# Mutating a minibinder against magnesium chelatase

The binder covers a mostly helical surface of magnesium chelatase from Cyanophyceae, where nonpolar side chains lie among charged residues and beside an aromatic loop. The target sequence may represent a single domain.

Target: MDNWIYEDTNETFIKDEEMQKRLMNLNPHSFRKIVSTLLEMNGRGYWETSEENLDRLRELYQEVENRIEGIE

Starting binder, 77 residues: PSRAEQEEIGKIRLEAMVDIAELKDKAEEEGAGPEELEEVQKEVRRKLKRAERRLAAVQGDPEMARIQVRELANALQ

The predicted pose of the binder on its target:
């Protein structure tokens, strides 16, 4: 069936292309809040994830910060 | 918690936050008045309750689920 990379999907929930498009289409401040919330909850120990997912979340945070700076 | 549980937790949170953000963005885009905004808030509460149930089921920890949902709600104010 699919998945070939299924046990790796815990790092790939961010790589879901449809979800990424939904995130990118949000108000940039909403996008930033969502990503920062995920990073903060990981830092507080409310959930654990792979370093690959954390790296992706950090990339998304930088991307949305760049978008917000471009607006301002 | 197992890796599968951690992934599901992350998915539940992401889906809930995006669902709610889209509801709020759409209401703003359509110029929702007070009555429409109240309907949006009811839908938001419904999304948060669903997320709480899903998190509690995955984690087996209803108190943690309530904390996580409260943080989701606060993050999206």
């Amino acid at each position: 069936m699919d998945n070939w990379i299924y046990e790796d999907t815990n790092e790939t929930f961010i790589k879901d292309e449809e979800m990424q498009k939904r995130l990118m289409n949000l108000n940039p401040h909403s996008f930033r809040k969502i990503v920062s919330t995920l990073l903060e909850m990981n830092g507080r120990g409310y959930w654990e994830t792979s370093e690959e997912n954390l790296d992706r979340l950090r990339e998304l945070y930088q991307e949305v910060e760049n978008r917000i700076e471009g607006i301002e | 918690p197992s890796r599968a549980e951690q992934e599901e937790i992350g998915k539940i949170r992401l889906e809930a936050m995006v669902d709610i953000a889209e509801l709020k963005d759409k209401a703003e885009e359509e110029g929702a008045g007070p009555e429409e905004l109240e309907e949006v808030q009811k839908e938001v509460r419904r999304k948060l309750k669903r997320a709480e149930r899903r998190l509690a089921a995955v984690q087996g920890d209803p108190e943690m689920a309530r904390i996580q949902v409260r943080e989701l709600a606060n993050a999206l104010q």

The binder meets the target with helices 1 and 3. All structures and binding changes here are computed, not measured. Each step mutates the baseline, the best design so far.

## Step 1: E63R

Binder Glu63, in helix 3, has no steady contact with the target. At first look, E63R seems neutral for predicted binding, and the baseline stays. Arginine finds no partner either, which probably explains why the charge reversal is tolerated.

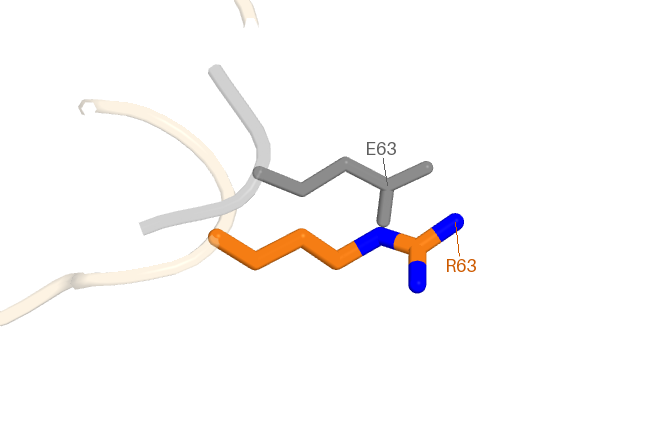
E63R, with the old side chain gray and the new one orange; target residues, blue in close-ups, are too distant to appear here. Throughout, dashed lines are the polar contacts of just the one model drawn; the text goes by what most predictions agree on, which may be fewer bonds.

## Step 2: A75L

Binder Ala75, in helix 3, rests against target Thr37. The A75L variant is predicted to bind far better and becomes the baseline. Leucine reaches target Glu40 as well as Thr37. The pose shifts, bringing binder Leu76 onto Thr37 and parting binder Gln6 from target Glu48. The gain may come from the added nonpolar surface, the repositioning or both.

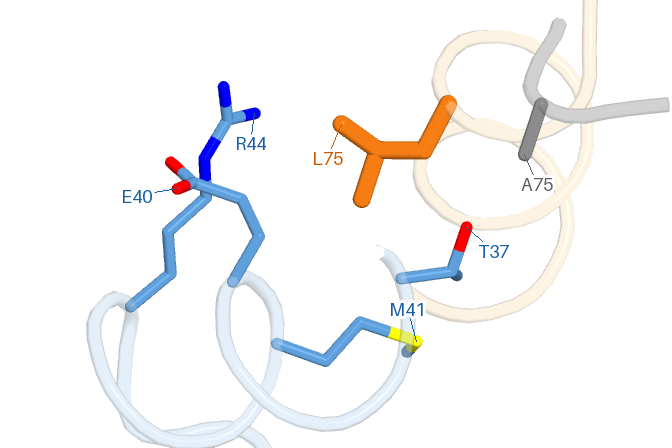
A75L beside target Thr37, Glu40, Met41 and Arg44.

## Step 3: D19E

Binder Asp19, in helix 1, forms a salt bridge with target Arg22. Carrying D19E, the binder is expected to bind like the baseline, so aspartate stays. The longer glutamate only grazes Arg22, suggesting that this bridge contributes little.

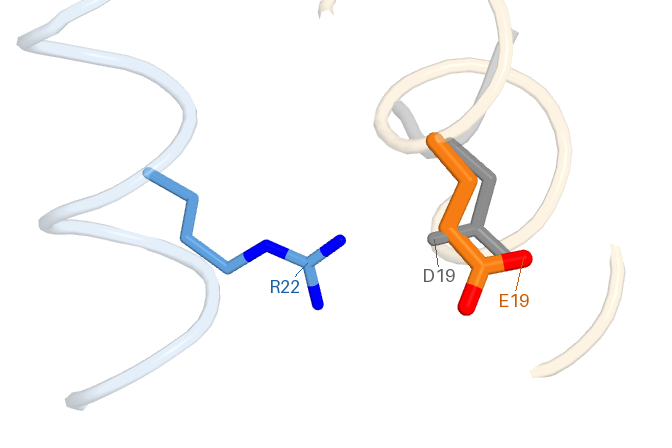
D19E beside target Arg22.

## Step 4: K11W/L14I/A21L

In binder helix 1, Lys11 has no steady partner, Leu14 touches target Phe13, Ile14, Met19 and Leu23, and Ala21 meets target Leu26. Modelled binding moves downward, and the set is dropped.

Trp11 reaches target Asp16 and Met19, the new isoleucine touches only target Phe13 and Leu38, and Leu21 moves to target Ser30 and Ile34. Binder Asp25 loses its hydrogen bond to the target Asn27 backbone. The reshaped helix face may fit less well, but this step cannot single out a cause.

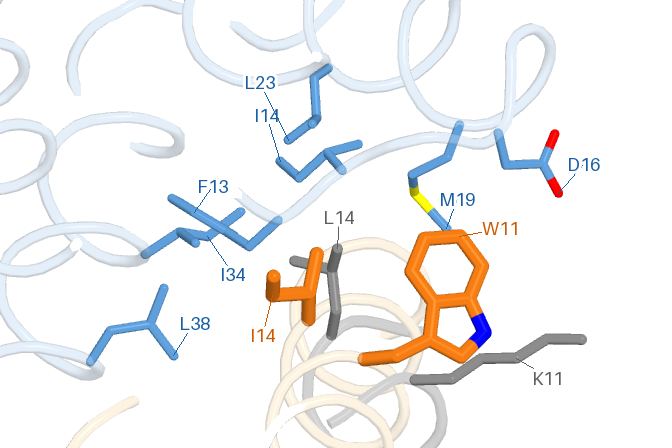
L14I and K11W near target Phe13, Asp16, Met19, Leu23 and Leu38.

## Step 5: R13L

Binder Arg13, in helix 1, lies against target Met41 and Trp47. The R13L change helps predicted binding and is carried forward. Leucine keeps both partners, while binder Ile9 settles against Trp47 and binder Gln6 gains hydrogen bonds to target Trp47 and Glu48. Leucine probably suits this nonpolar patch because it covers it without bringing a charge.

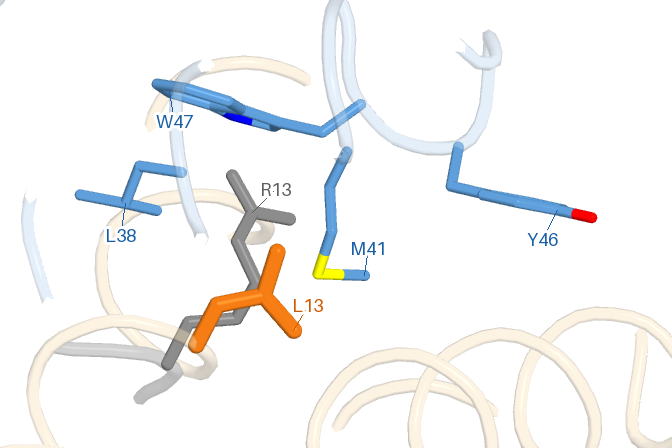
R13L among target Leu38, Met41, Tyr46 and Trp47.

## Step 6: Q6L/E7L/Q68Y

In binder helix 1, Gln6 hydrogen-bonds to target Trp47 and Glu48, and Glu7 touches target Phe13. In helix 3, Gln68 bonds to the target Tyr46 backbone. On a quick computed assessment, the combination seems to hurt binding and is set aside.

Leu6 lies against Trp47 and Glu48 without hydrogen bonds, Leu7 meets target Glu11 and Phe13, and Tyr68 keeps the backbone bond. Binder Ile67 loses Tyr46. Placing leucines beside target glutamates may be the cost, though none of these mutations is tested alone.

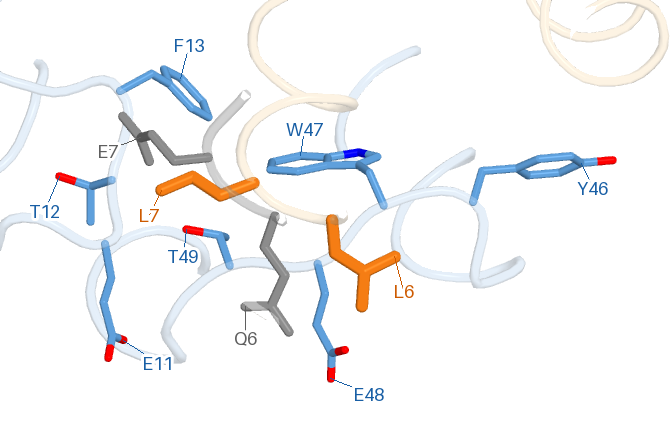
Q6L and E7L near target Glu11, Phe13, Trp47 and Glu48.

## Step 7: M64A/L72I/L75A

In binder helix 3, Met64 grazes target Tyr46, Leu72 touches target Met41, and Leu75 meets target Thr37 and Glu40. This variant is predicted to bind better and becomes the baseline, undoing A75L.

Ala64 has no steady contact, Ile72 skims Thr37 and Met41, and Ala75 sits against target Lys33 and Thr37. Binder Gln68 and Glu71 both gain contact with Met41. Less bulk may let the helix seat differently, but the credit belongs to the set.

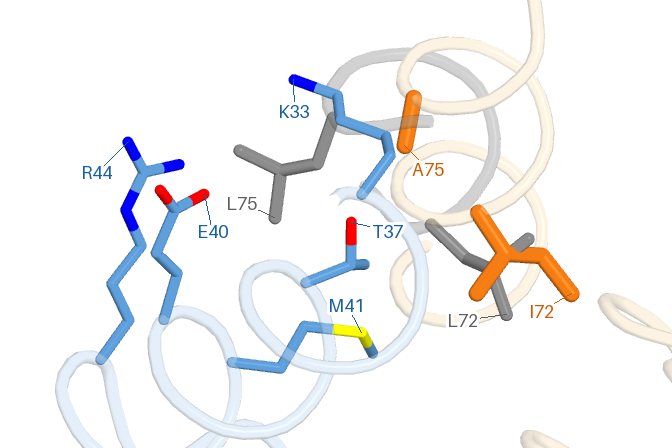
L75A and L72I near target Lys33, Thr37, Glu40 and Met41.

## Step 8: Q6D/L13P/E63R

Binder Gln6 touches target Glu48, Leu13 nestles against target Leu38, Met41 and Trp47, and binder Glu63 has no partner. With these mutations, the binder is expected to bind far worse than the baseline, which stands.

Pro13 keeps only Leu38, Asp6 hardly reaches Glu48, and Arg63 remains free. Binder Glu7 loses its hydrogen bonds to target Phe13 and Asn53. Proline is the likeliest culprit, since it disrupts helices and covers less of the patch, though repulsion between Asp6 and Glu48 could contribute.

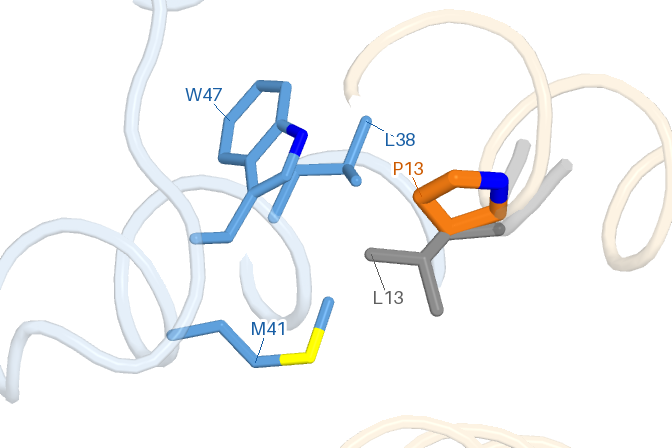
L13P beside target Leu38, Met41 and Trp47.

## Step 9: L14I

Binder Leu14 sits among target Phe13, Met19, Leu23 and Leu38. Computed binding falls after L14I, so leucine stays. Isoleucine loses Met19, which binder Glu15 now touches. Because the two side chains are equal in size, branching nearer the backbone probably spoils the fit.

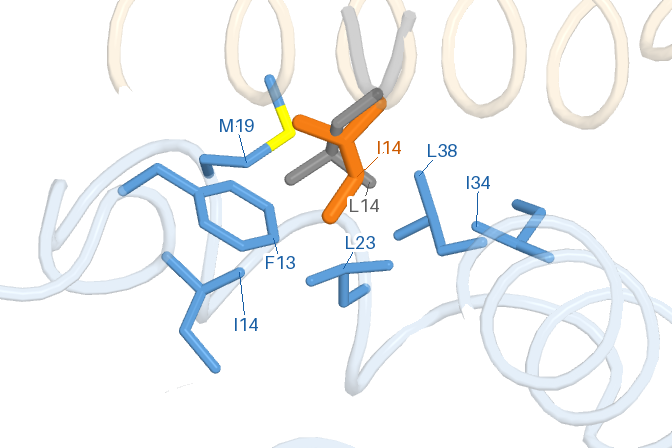
L14I among target Phe13, Met19, Leu23 and Leu38.

## Step 10: I67L

Binder Ile67, in helix 3, leans on target Tyr46. The I67L change is neutral for predicted binding and is not kept. Leucine only brushes Tyr46, but binder Gln68 gains packing and binder Glu71 a hydrogen bond there, which may compensate.

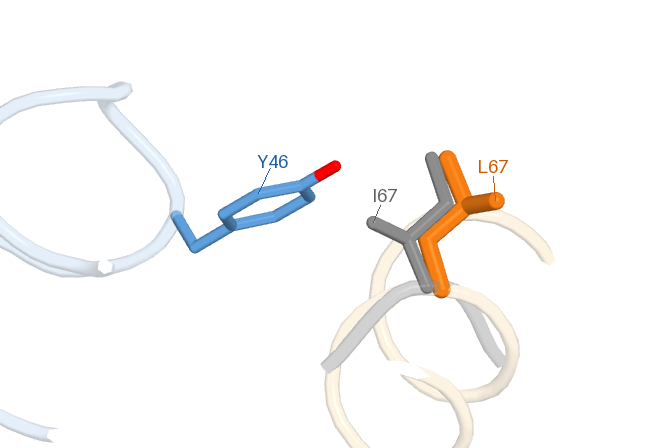
I67L beside target Tyr46.

## Step 11: V58I/Q68F/I72L

Binder Val58, in helix 2, has no steady partner. Binder Gln68 touches target Met41 and bonds to the target Tyr46 backbone, while Ile72 skims target Thr37 and Met41. At a glance, the set seems to hurt modelled binding, and it is dropped.

Ile58 stays free and Leu72 grazes Thr37. Phe68 contacts Met41 and Tyr46, but its ring cannot supply the hydrogen bond. That loss, along with binder Glu7's lost hydrogen bonds, may outweigh new contacts elsewhere.

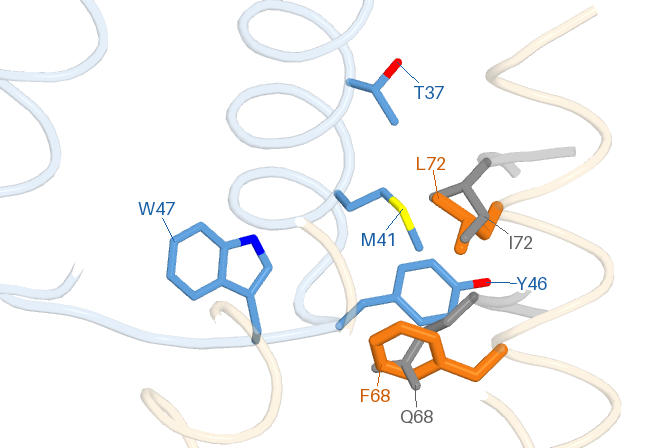
Q68F and I72L near target Thr37, Met41, Tyr46 and Trp47.

## Step 12: E7N/Q68F/E71W

Binder Glu7 hydrogen-bonds to target Asn53 and the Phe13 backbone, Gln68 bonds to the target Tyr46 backbone, and Glu71, in helix 3, pairs with target Arg44. For this variant, the predicted interface is weaker, so the baseline holds.

The shorter Asn7 makes only glancing contacts, Phe68 again lacks the hydrogen bond, and Trp71 spreads over target Glu40, Met41, Arg44 and Tyr46. Aromatic surface apparently does not repay the combined polar losses.

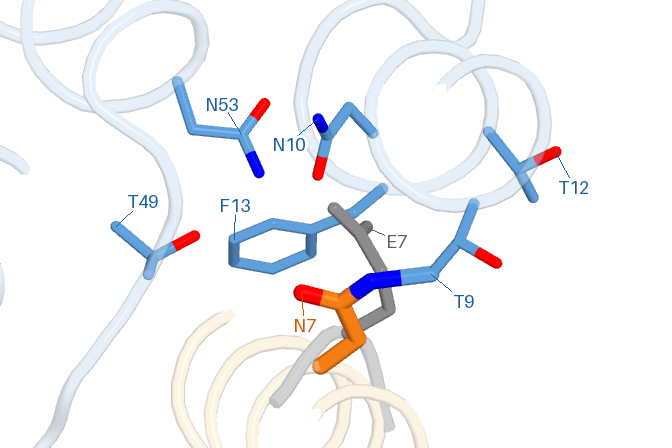
E7N near target Thr12, Phe13, Thr49 and Asn53.

## Step 13: D25R

Binder Asp25, in helix 1, hydrogen-bonds to the target Asn27 backbone. Carrying D25R, the binder is predicted to match the baseline, which is retained. Arginine bonds to the target Asn25 backbone instead, plausibly an even trade.

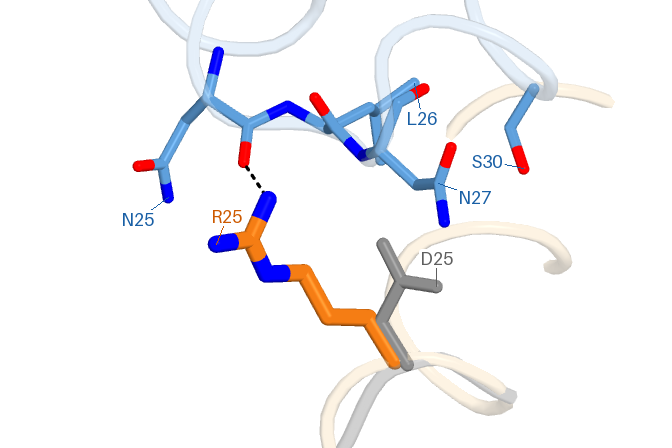
D25R near target Asn25, Leu26, Asn27 and Ser30.

## Step 14: L13K

Binder Leu13 covers target Leu38, Met41 and Trp47. Modelled binding moves downward after L13K, and leucine stays. Lysine loses Trp47, and binder Glu7 and Gln68 lose their bonds to the target backbone. As with arginine, a charge seems poorly suited to this patch.

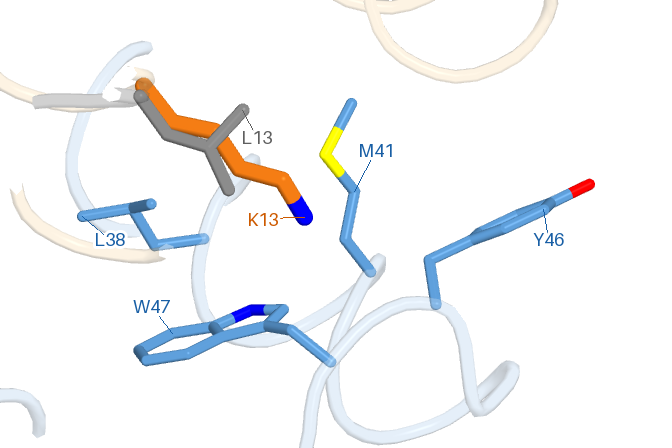
L13K among target Leu38, Met41, Tyr46 and Trp47.

## Step 15: E71S

Binder Glu71 touches target Met41 and Tyr46 and forms a salt bridge with target Arg44. The E71S change is neutral for computed binding and is not adopted. Serine retains only Met41, so the bridge appears dispensable, perhaps because water satisfies these charges about as well.

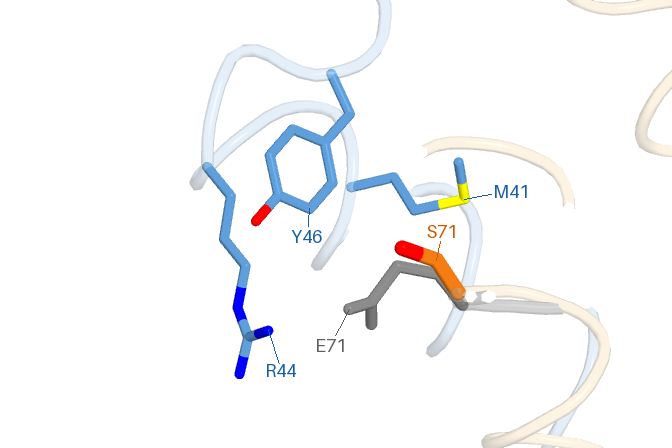
E71S beside target Met41, Arg44 and Tyr46.

## Step 16: V18K

Binder Val18, in helix 1, fits against target Met19, Arg22 and Leu23. On first reading, V18K seems to hurt predicted binding severely, and it is discarded. The variant cannot be placed reliably on the target, so its contacts are unknown. A long, positive side chain probably fits badly among nonpolar residues and next to Arg22.

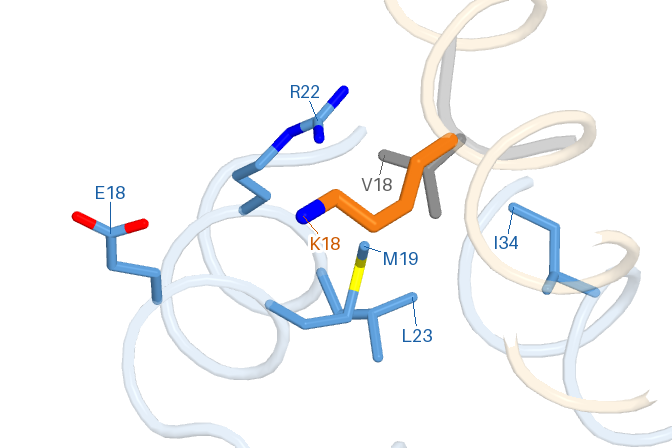
V18K laid onto the baseline pose, near target Met19, Arg22 and Leu23.

## Step 17: K11M/E71A/A75V

Binder Lys11 touches target Phe13, Glu71 pairs with target Arg44, and Ala75 meets target Lys33 and Thr37. This variant is expected to bind worse and is not kept.

Met11 and Val75 keep the same partners, while Ala71 touches target Met41 and Tyr46 without the salt bridge. Binder Glu7 loses its bond to the Phe13 backbone. Since Ser71 gives up the bridge harmlessly, the contacts do not clearly explain the decline.

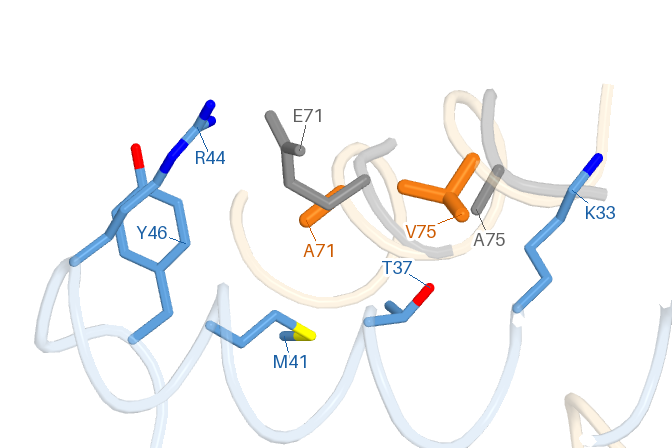
E71A and A75V near target Lys33, Thr37, Met41, Arg44 and Tyr46.

## The resulting design

The best design is R13L/M64A/L72I, from step 7. It is predicted to bind far better than the starting binder, with a confidently modelled interface.

Final binder: PSRAEQEEIGKILLEAMVDIAELKDKAEEEGAGPEELEEVQKEVRRKLKRAERRLAAVQGDPEAARIQVREIANALQ

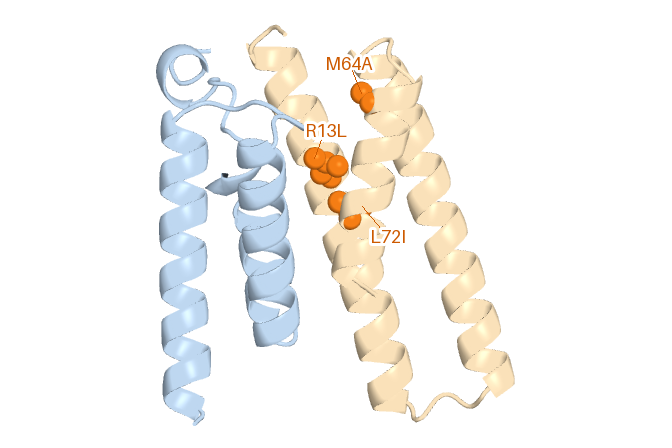
The final complex, with the target pale blue, the binder pale orange and the R13L/M64A/L72I side chains as orange spheres.

## What this target wants

The predictions favor a nonpolar stripe on binder helix 1: leucine at 13 against target Leu38, Met41 and Trp47, leucine at 14 reaching target Met19, and valine at 18 beside target Leu23. Binder Met17 also lies in this stripe but is untested.

Around it, they appear to favor hydrogen-bonding side chains at binder positions 7 and 68, although that evidence comes from combined mutations. Preferred size on helix 3 depends on context: Leu75 improves the starting design, yet Ala75 does better when introduced with Ala64 and Ile72. Binder positions 19, 25, 63, 67 and 71 tolerate the single mutations tried, even where a salt bridge is lost.

The predictions argue against a positive charge at binder position 13, probably proline there too, isoleucine at 14, and especially lysine at 18.